# Tuning a nanobody against a RelE family toxin

The target is a type II toxin-antitoxin system RelE family toxin from Nocardiaceae.

Target sequence: MTPNRYSVTFTSSAKRDLKKIAKHDRKLATDLLDFAENLGGNPRPHGCTKLTDREGYRVRFGDFRILYLVLDKEVEVHVFRVGDRKEVY

Starting nanobody, numbered sequentially along the chain: QVQLVESGGGSVQAGGSLRLSCAASGTISDIKSMGWFRQAPGKEREGVAALHVSSSFTYYADSVKGRFTVSLDNAKNTVYLQMNSLKPEDTALYYCAAATRYFFYHIGESDFDYWGQGTQVTVSA

The two are predicted to dock like this:
């Protein structure tokens, strides 16, 4: 329980994304959730990309992407989407 | 290697409130989920509420939504169940449970690895 520098939360949409993934592949959903949680210790890891059309970042995990905001003043990471790369947007 | 100790059970009249506590100790660094189950006499043990220890995921059984709240105090390694607007059908032995895995939809007994001894909650009309 020692310090995650940033608190990691999930929006309602990100939770729905993870539930859909878990319905078909629970291990993948678990791995994605663990990866997202680790953003708390390093919010801007190697391989993250700043989003072009909106505020926030994207990081890849296999064929999936995790989209999130980094709120430096609040010391928070807000995950708002988790999806397969082929769901482009 | 993980010990769970419940407290806060007791008797109340319908409409009353109780707060259950579950203190976790031992090798707790790998715990991903904690929650509460209950078992009324003659019934199967059912999931009541649960949370992820490091994220915003929660689960509530439909029968307790809006009345019960699960929460975690990381500093004390303690999970709570605040039970408001209690009904006689909430009478049961309440168990704290913990797992090294995440839940996503529902919680079942097989999703949890460690269990407390249970604390009795009795709600009289």
């Amino acid at each position: 329980m020692t310090p995650n520098r940033y608190s990691v939360t999930f929006t309602s949409s990100a939770k729905r994304d993870l539930k859909k993934i878990a319905k078909h592949d629970r291990k993948l959903a678990t791995d994605l959730l663990d990866f997202a949680e680790n953003l708390g210790g390093n919010p801007r890891p190697h391989g993250c990309t700043k989003l072009t059309d909106r505020e926030g970042y994207r990081v890849r995990f296999g064929d999936f992407r995790i989209l999130y905001l980094v709120l430096d003043k609040e010391v928070e990471v807000h995950v708002f989407r988790v999806g397969d790369r082929k769901e482009v947007y | 290697q993980v010990q769970l100790v419940e407290s806060g059970g007791g008797s109340v009249q319908a409409g009353g409130s109780l707060r259950l506590s579950c203190a976790a100790s031992g090798t707790i660094s790998d715990i991903k989920s904690m929650g509460w189950f209950r078992q009324a006499p003659g019934k199967e043990r059912e999931g009541v509420a649960a949370l992820h220890v490091s994220s915003s995921f929660t689960y509530y059984a439909d029968s307790v939504k809006g009345r019960f709240t699960v929460s975690l105090d990381n500093a004390k390694n303690t999970v709570y169940l605040q039970m408001n607007s209690l009904k006689p059908e909430d009478t049961a032995l309440y168990y704290c449970a913990a797992a090294t895995r995440y839940f996503f939809y529902h919680i079942g007994e097989s999703d949890f690895d460690y269990w407390g001894q249970g604390t009795q909650v009795t709600v009289s009309a």

All structures and shifts in binding described here are computed predictions, unconfirmed by measurement.

## 1. What do F103P and Y105Q do?

In the binder's CDR3 loop, Phe103 grazes target Arg26, while Tyr105 rests on target Lys19, Ala22 and Lys23.

Prediction: This variant is expected to be a much weaker binder than the start. It has no reliable pose, but proline may distort the loop, and glutamine offers less packing surface.

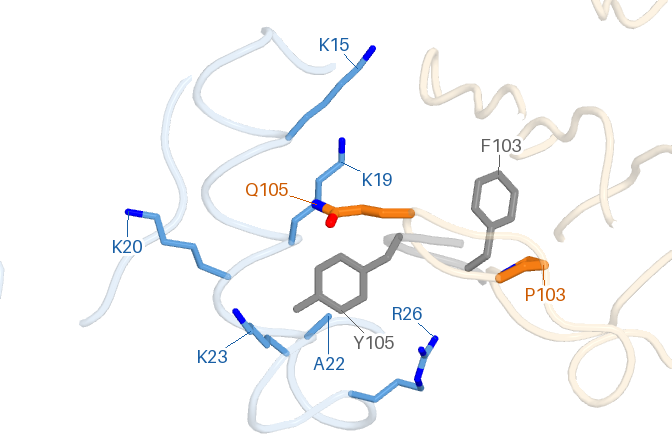
F103P and Y105Q overlaid on the earlier pose near target Lys19 and Arg26, with old side chains gray, new ones orange and target residues blue. In every panel, a dashed line is a polar contact in that particular model; a bond that most other predictions lack is treated as absent in the text.

## 2. What about S54T and Y105R?

Binder Ser54, in CDR2, hydrogen-bonds to target Glu37. Binder Tyr105 lies against the target helix around Ala22.

Prediction: Predicted affinity is about the same, so the starting design stays. Thr54 only brushes target Val8 and Glu37, and Arg105 has no lasting contact. A new salt bridge from binder Asp111 to target Arg26 may compensate.

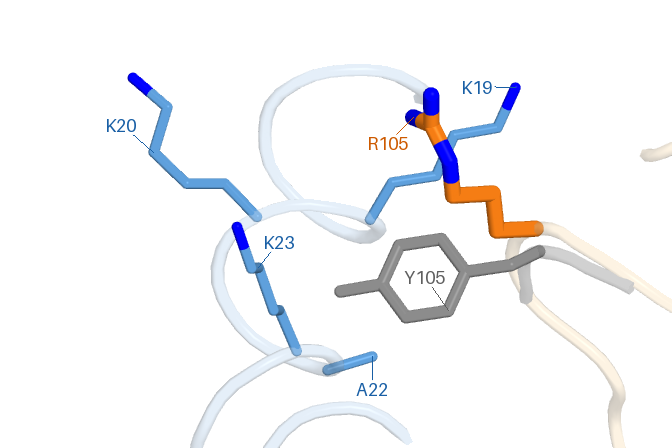
Y105R beside target Lys19, Ala22 and Lys23.

## 3. How do F104L and Y105E fare?

Binder Phe104 sits on target Ala22, Ala29 and Leu33, and neighboring Tyr105 reaches target Lys19 and Lys23.

Prediction: Predicted affinity falls sharply. The pose is uncertain, but leucine may fill the nonpolar patch poorly, and any attraction between glutamate and the lysines seems insufficient.

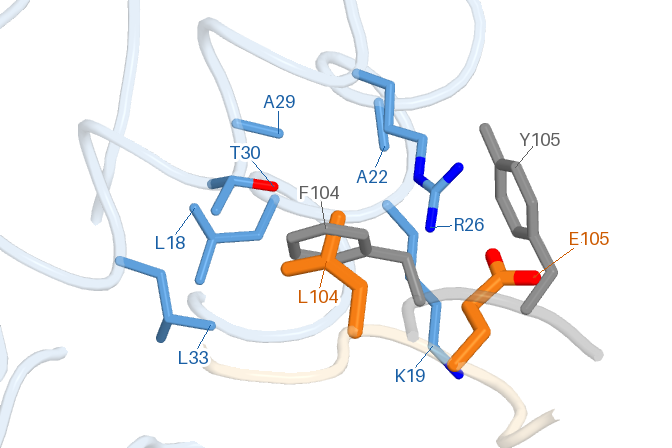
F104L and Y105E near target Lys19, Ala22 and Leu33.

## 4. What happens with S56D and F57E?

In CDR2, binder Ser56 touches target Thr9 and hydrogen-bonds with Phe10 and Lys15. Binder Phe57 leans on target Phe10, Lys15 and Leu18.

Prediction: Predicted affinity is far lower. No dependable pose emerges, perhaps because this partly nonpolar site would bury the added negative charges.

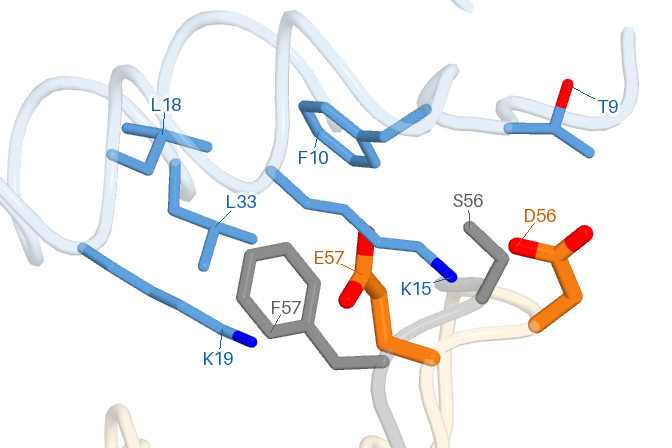
S56D and F57E overlaid on the earlier pose near target Thr9, Phe10 and Lys15.

## 5. What follows from F57L and Y105F?

Binder Phe57 meets target Phe10, Lys15 and Leu18, while binder Tyr105 covers target Lys19, Ala22 and Lys23.

Prediction: The variant is expected to be a far weaker binder. Its placement is unresolved. Leucine may be too small at 57, though the lost tyrosine hydroxyl could also matter.

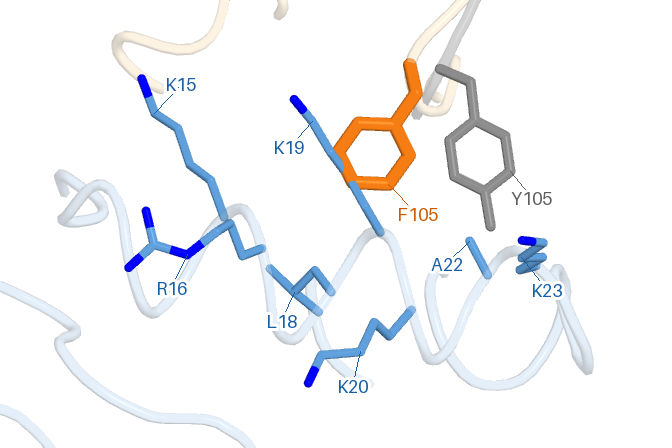
Y105F overlaid on the earlier pose beside target Lys19, Ala22 and Lys23.

## 6. What do F104Y and Y105F do?

These changes move a hydroxyl between adjacent binder rings, both touching target Ala22. Phe104 also meets target Ala29 and Leu33.

Prediction: Predicted affinity falls steeply. There is no trustworthy pose to explain why, but a hydroxyl may be unwelcome in the nonpolar patch.

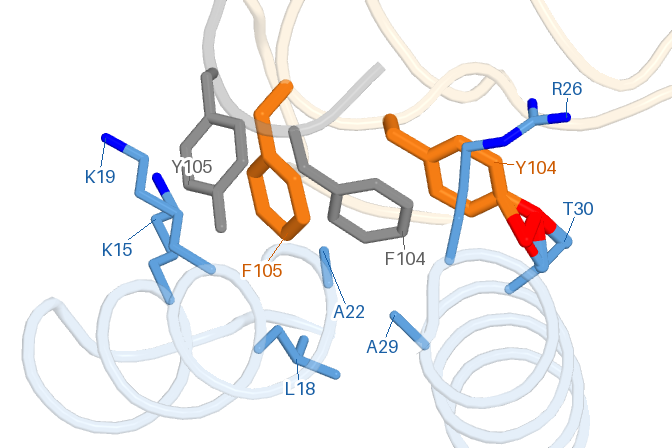
F104Y and Y105F near target Leu18, Ala22 and Ala29.

## 7. How about S55L and Y102G?

Binder Ser55 touches target Phe10. Binder Tyr102, in CDR3, lies across target Thr30, Leu33 and Asp34, hydrogen-bonding to Asp34 and Glu37.

Prediction: Predicted affinity is lower. The pose is unclear, but glycine removes both ring and hydroxyl, a plausible cost.

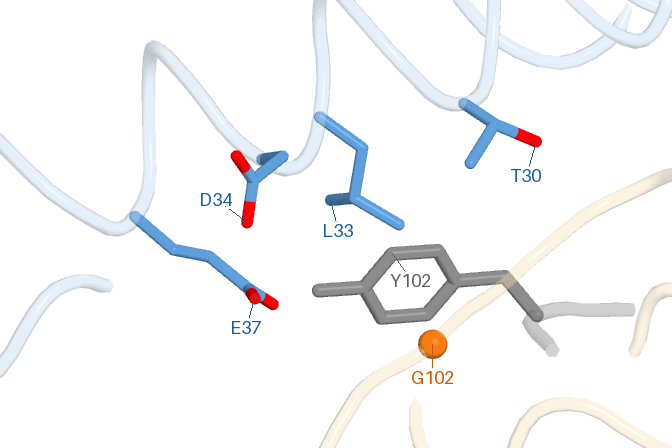
Y102G beside target Thr30, Leu33, Asp34 and Glu37.

## 8. What happens with S54G and S56N?

Binder Ser54 hydrogen-bonds to target Glu37. Binder Ser56 contacts target Thr9, Lys15 and the Phe10 backbone.

Prediction: Predicted affinity rises, making this the best design so far, and both changes carry forward.

The pose shifts. Asn56 keeps serine's contacts, and both new residues form backbone-to-backbone hydrogen bonds with target Val8. Binder His52 gains contact with target Leu33 and Glu37. Meanwhile, binder Lys32, Ser55 and Phe57 lose target Asp34, Phe10 and Lys15, respectively. Pairing with the target strand may outweigh these losses, though neither change can be credited alone.

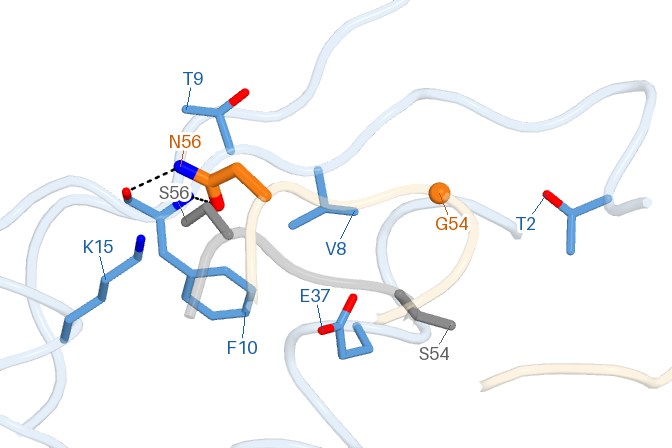
S54G and S56N near target Val8, Thr9, Phe10 and Glu37.

## 9. How do F57V and F104Y fare?

Binder Phe57 now touches target Phe10 and Leu33. Binder Phe104 nestles among target Leu18, Ala22, Ala29 and Leu33.

Prediction: Predicted affinity is much lower than for the best design so far. Val57 reaches only Phe10, and binder Asn56 loses its bond to target Lys15. Tyr104 hydrogen-bonds to the Leu18 backbone, which may not repay the reduced packing at 57.

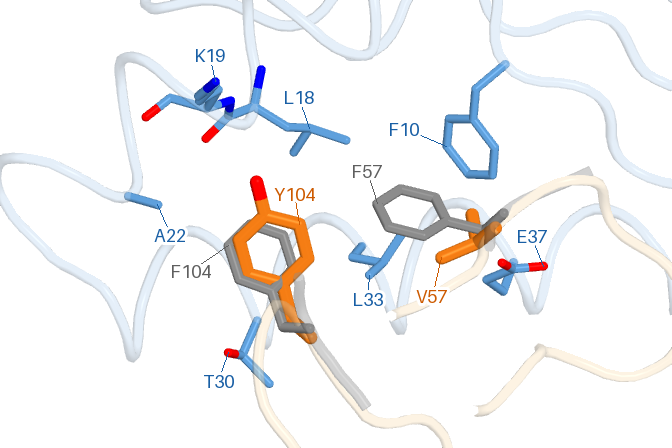
F57V and F104Y near target Phe10, Leu18 and Leu33.

## 10. What about V53T and F57W?

In CDR2, binder Val53 touches target Met1, and binder Phe57 rests on target Phe10 and Leu33.

Prediction: This variant is expected to be a much stronger binder and becomes the best design so far, with both changes kept.

Thr53 has no lasting contact, while Trp57 spans target Phe10, Lys15, Leu18, Lys19 and Leu33. The pose shifts, restoring the binder's Lys32 salt bridge and Ser55 packing and adding a hydrogen bond from its Tyr102 backbone to target Arg26. Binder His52 and Gly54 lose their hydrogen bonds. The larger ring probably fills the space between strand and helices better, although V53T may contribute.

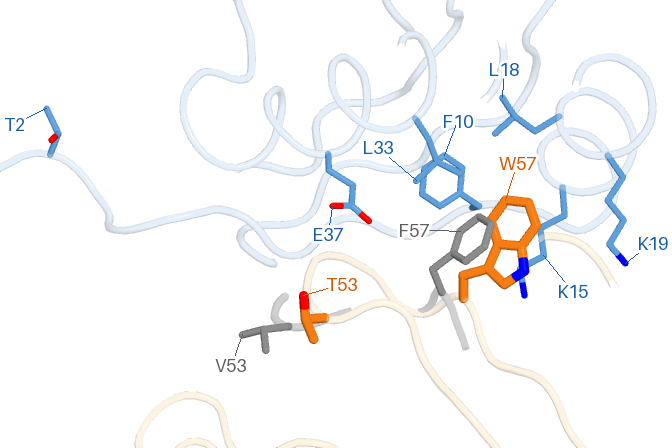
V53T and F57W with target Phe10, Lys15, Leu18, Lys19 and Leu33.

## 11. What do T100R and F103L do?

In CDR3, binder Thr100 has no stable target partner, and Phe103 only skims target Arg26.

Prediction: Predicted affinity falls sharply. Arg100 finds no partner, and Leu103 grazes target Leu33. CDR2 gains hydrogen bonds, but binder Trp57 loses target Lys19, and binder Tyr102 loses target Arg26 and Thr30. The replaced residues may help position the loop.

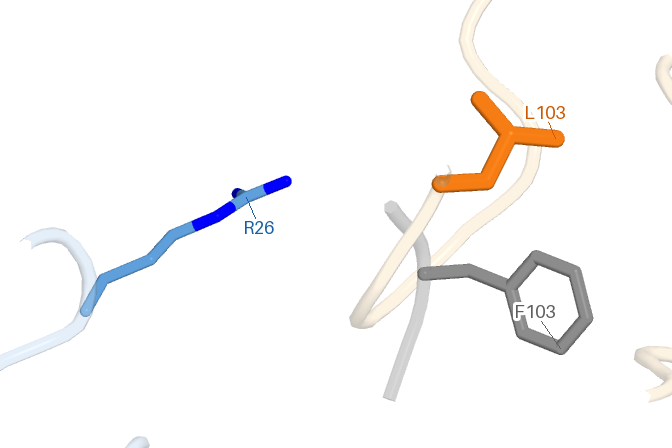
F103L beside target Arg26.

## 12. What follows from H52Y and F103L?

Binder His52, in CDR2, lightly touches target Leu33 and Glu37, as binder Phe103 does target Arg26.

Prediction: Predicted affinity is far lower. No reliable pose is found, and such light contacts do not explain the drop.

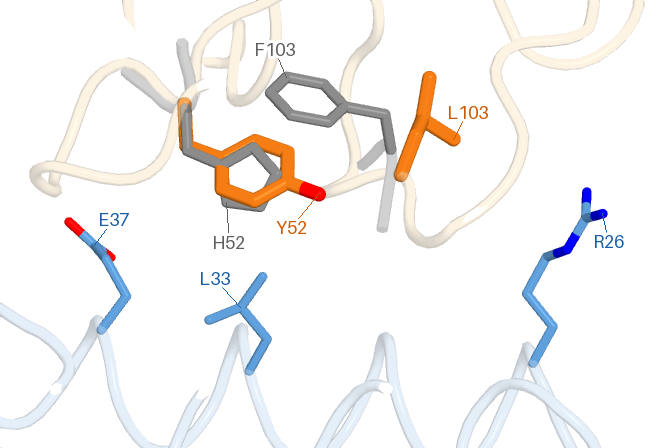
H52Y and F103L near target Arg26, Leu33 and Glu37.

## 13. How about K32G and S55F?

Binder Lys32, in CDR1, forms a salt bridge with target Asp34. Binder Ser55 sits against target Val8 and Phe10.

Prediction: This is expected to be a much weaker binder. Its pose is uncertain, but glycine cannot form the salt bridge, and phenylalanine may crowd the strand.

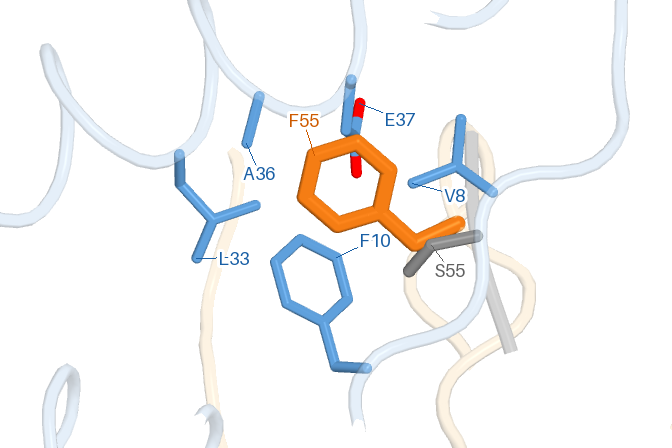
S55F overlaid on the earlier pose near target Val8, Phe10 and Leu33.

## 14. What happens with G54D and S55V?

Binder Gly54 brushes target Arg5, Val8 and Glu37, while binder Ser55 contacts target Val8 and Phe10.

Prediction: Predicted affinity falls steeply. Val55 adds contact with target Leu33 and Glu37, but Asp54 lands near target Asp34 and Glu37, suggesting charge repulsion. Binder Tyr102 also loses its hold on Glu37.

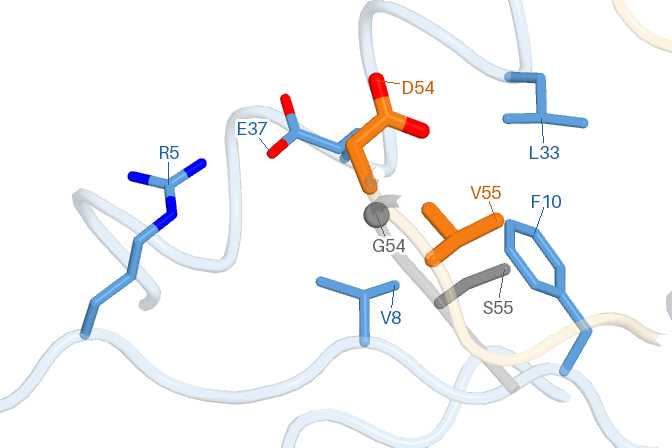
G54D and S55V near target Val8, Phe10 and Glu37.

## 15. How do H52M and F104V fare?

Binder His52 skims target Leu33 and Glu37. Binder Phe104 presses against target Ala22, Arg26, Ala29 and Leu33.

Prediction: Predicted affinity is much lower. The pose is unresolved, but valine may be too short to replace the ring.

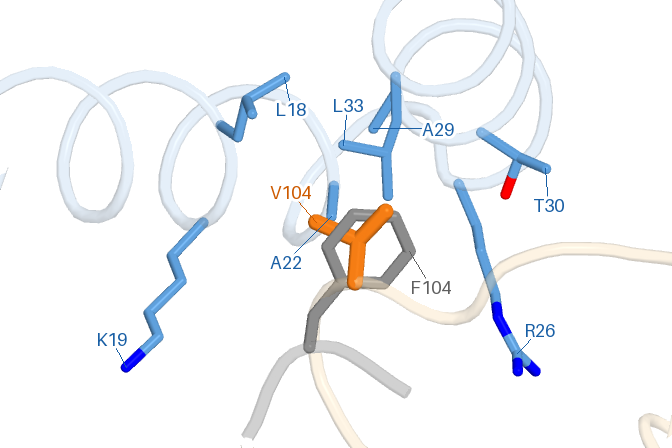
F104V among target Ala22, Arg26, Ala29 and Leu33.

## 16. What do G54D and Y102F do?

Binder Gly54 lies near target Glu37, and binder Tyr102 hydrogen-bonds to target Asp34 and Glu37.

Prediction: The variant is expected to be a far weaker binder. Phe102 keeps the packing and backbone bond but lacks the hydroxyl's hydrogen bonds, while Asp54 again approaches the like-charged Glu37. Either could be responsible.

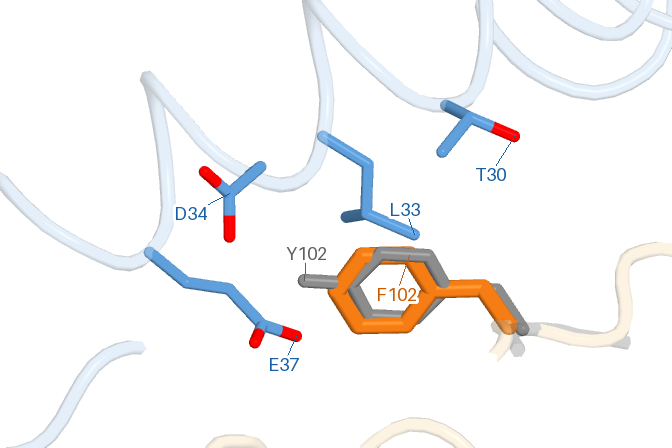
Y102F beside target Thr30, Leu33, Asp34 and Glu37.

## 17. What about G54H and N56Y?

Binder Gly54 grazes target Arg5, Val8 and Glu37. Binder Asn56 touches target Thr9 and hydrogen-bonds to the Val8 and Phe10 backbones.

Prediction: Predicted affinity falls. His54 makes only glancing contact, Tyr56 has no steady partner, and binder Ser55 loses target Val8. Losing the strand pairing is a likely cause.

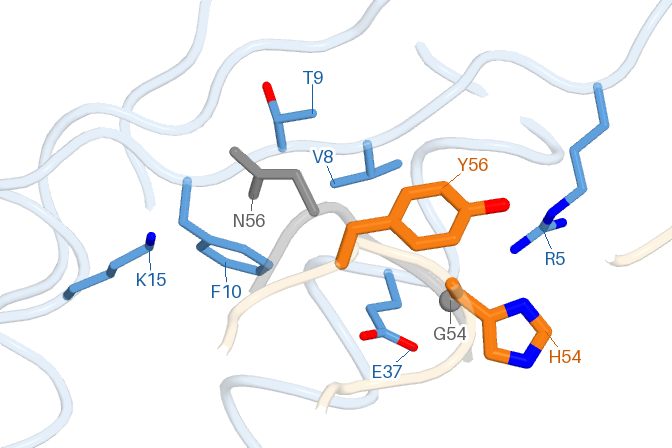
G54H and N56Y near target Val8, Thr9 and Phe10.

## What this target wants

The best design overall is variant 10, carrying V53T, S54G, S56N and F57W. Its predicted affinity is far higher than the start's, and its interface is modelled with confidence.

Final sequence: QVQLVESGGGSVQAGGSLRLSCAASGTISDIKSMGWFRQAPGKEREGVAALHTGSNWTYYADSVKGRFTVSLDNAKNTVYLQMNSLKPEDTALYYCAAATRYFFYHIGESDFDYWGQGTQVTVSA

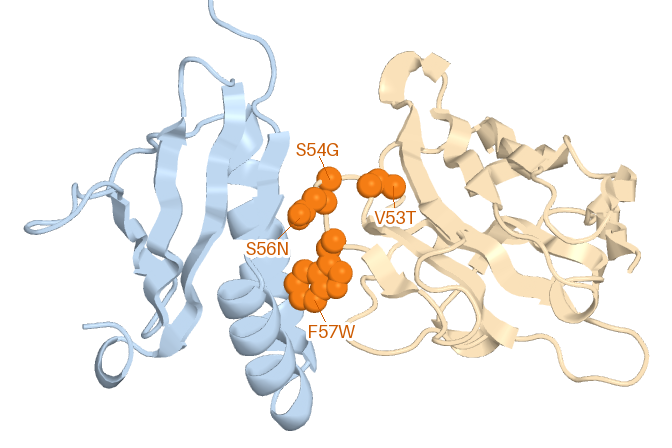
The final complex, with the target pale blue, the binder pale orange and side chains that differ from the start as orange spheres.

The predictions favor an aromatic core on the binder: tryptophan at 57 spanning target Phe10, Leu18 and Leu33, phenylalanine at 104 against target Ala22 and Ala29, and tyrosine at 102 offering its hydroxyl to target Asp34 and Glu37.

Around that core, they favor compact binder residues along the target strand (Gly54, Ser55 and the hydrogen-bonding Asn56), plus a positive Lys32 opposite target Asp34. Binder Tyr105 holds target Lys19, although arginine there is tolerated alongside S54T.

They disfavor acidic residues at binder position 54, smaller side chains at 57 or 104, and replacing the lightly contacting Phe103. Because every variant pairs two changes, these single-position preferences remain inferences.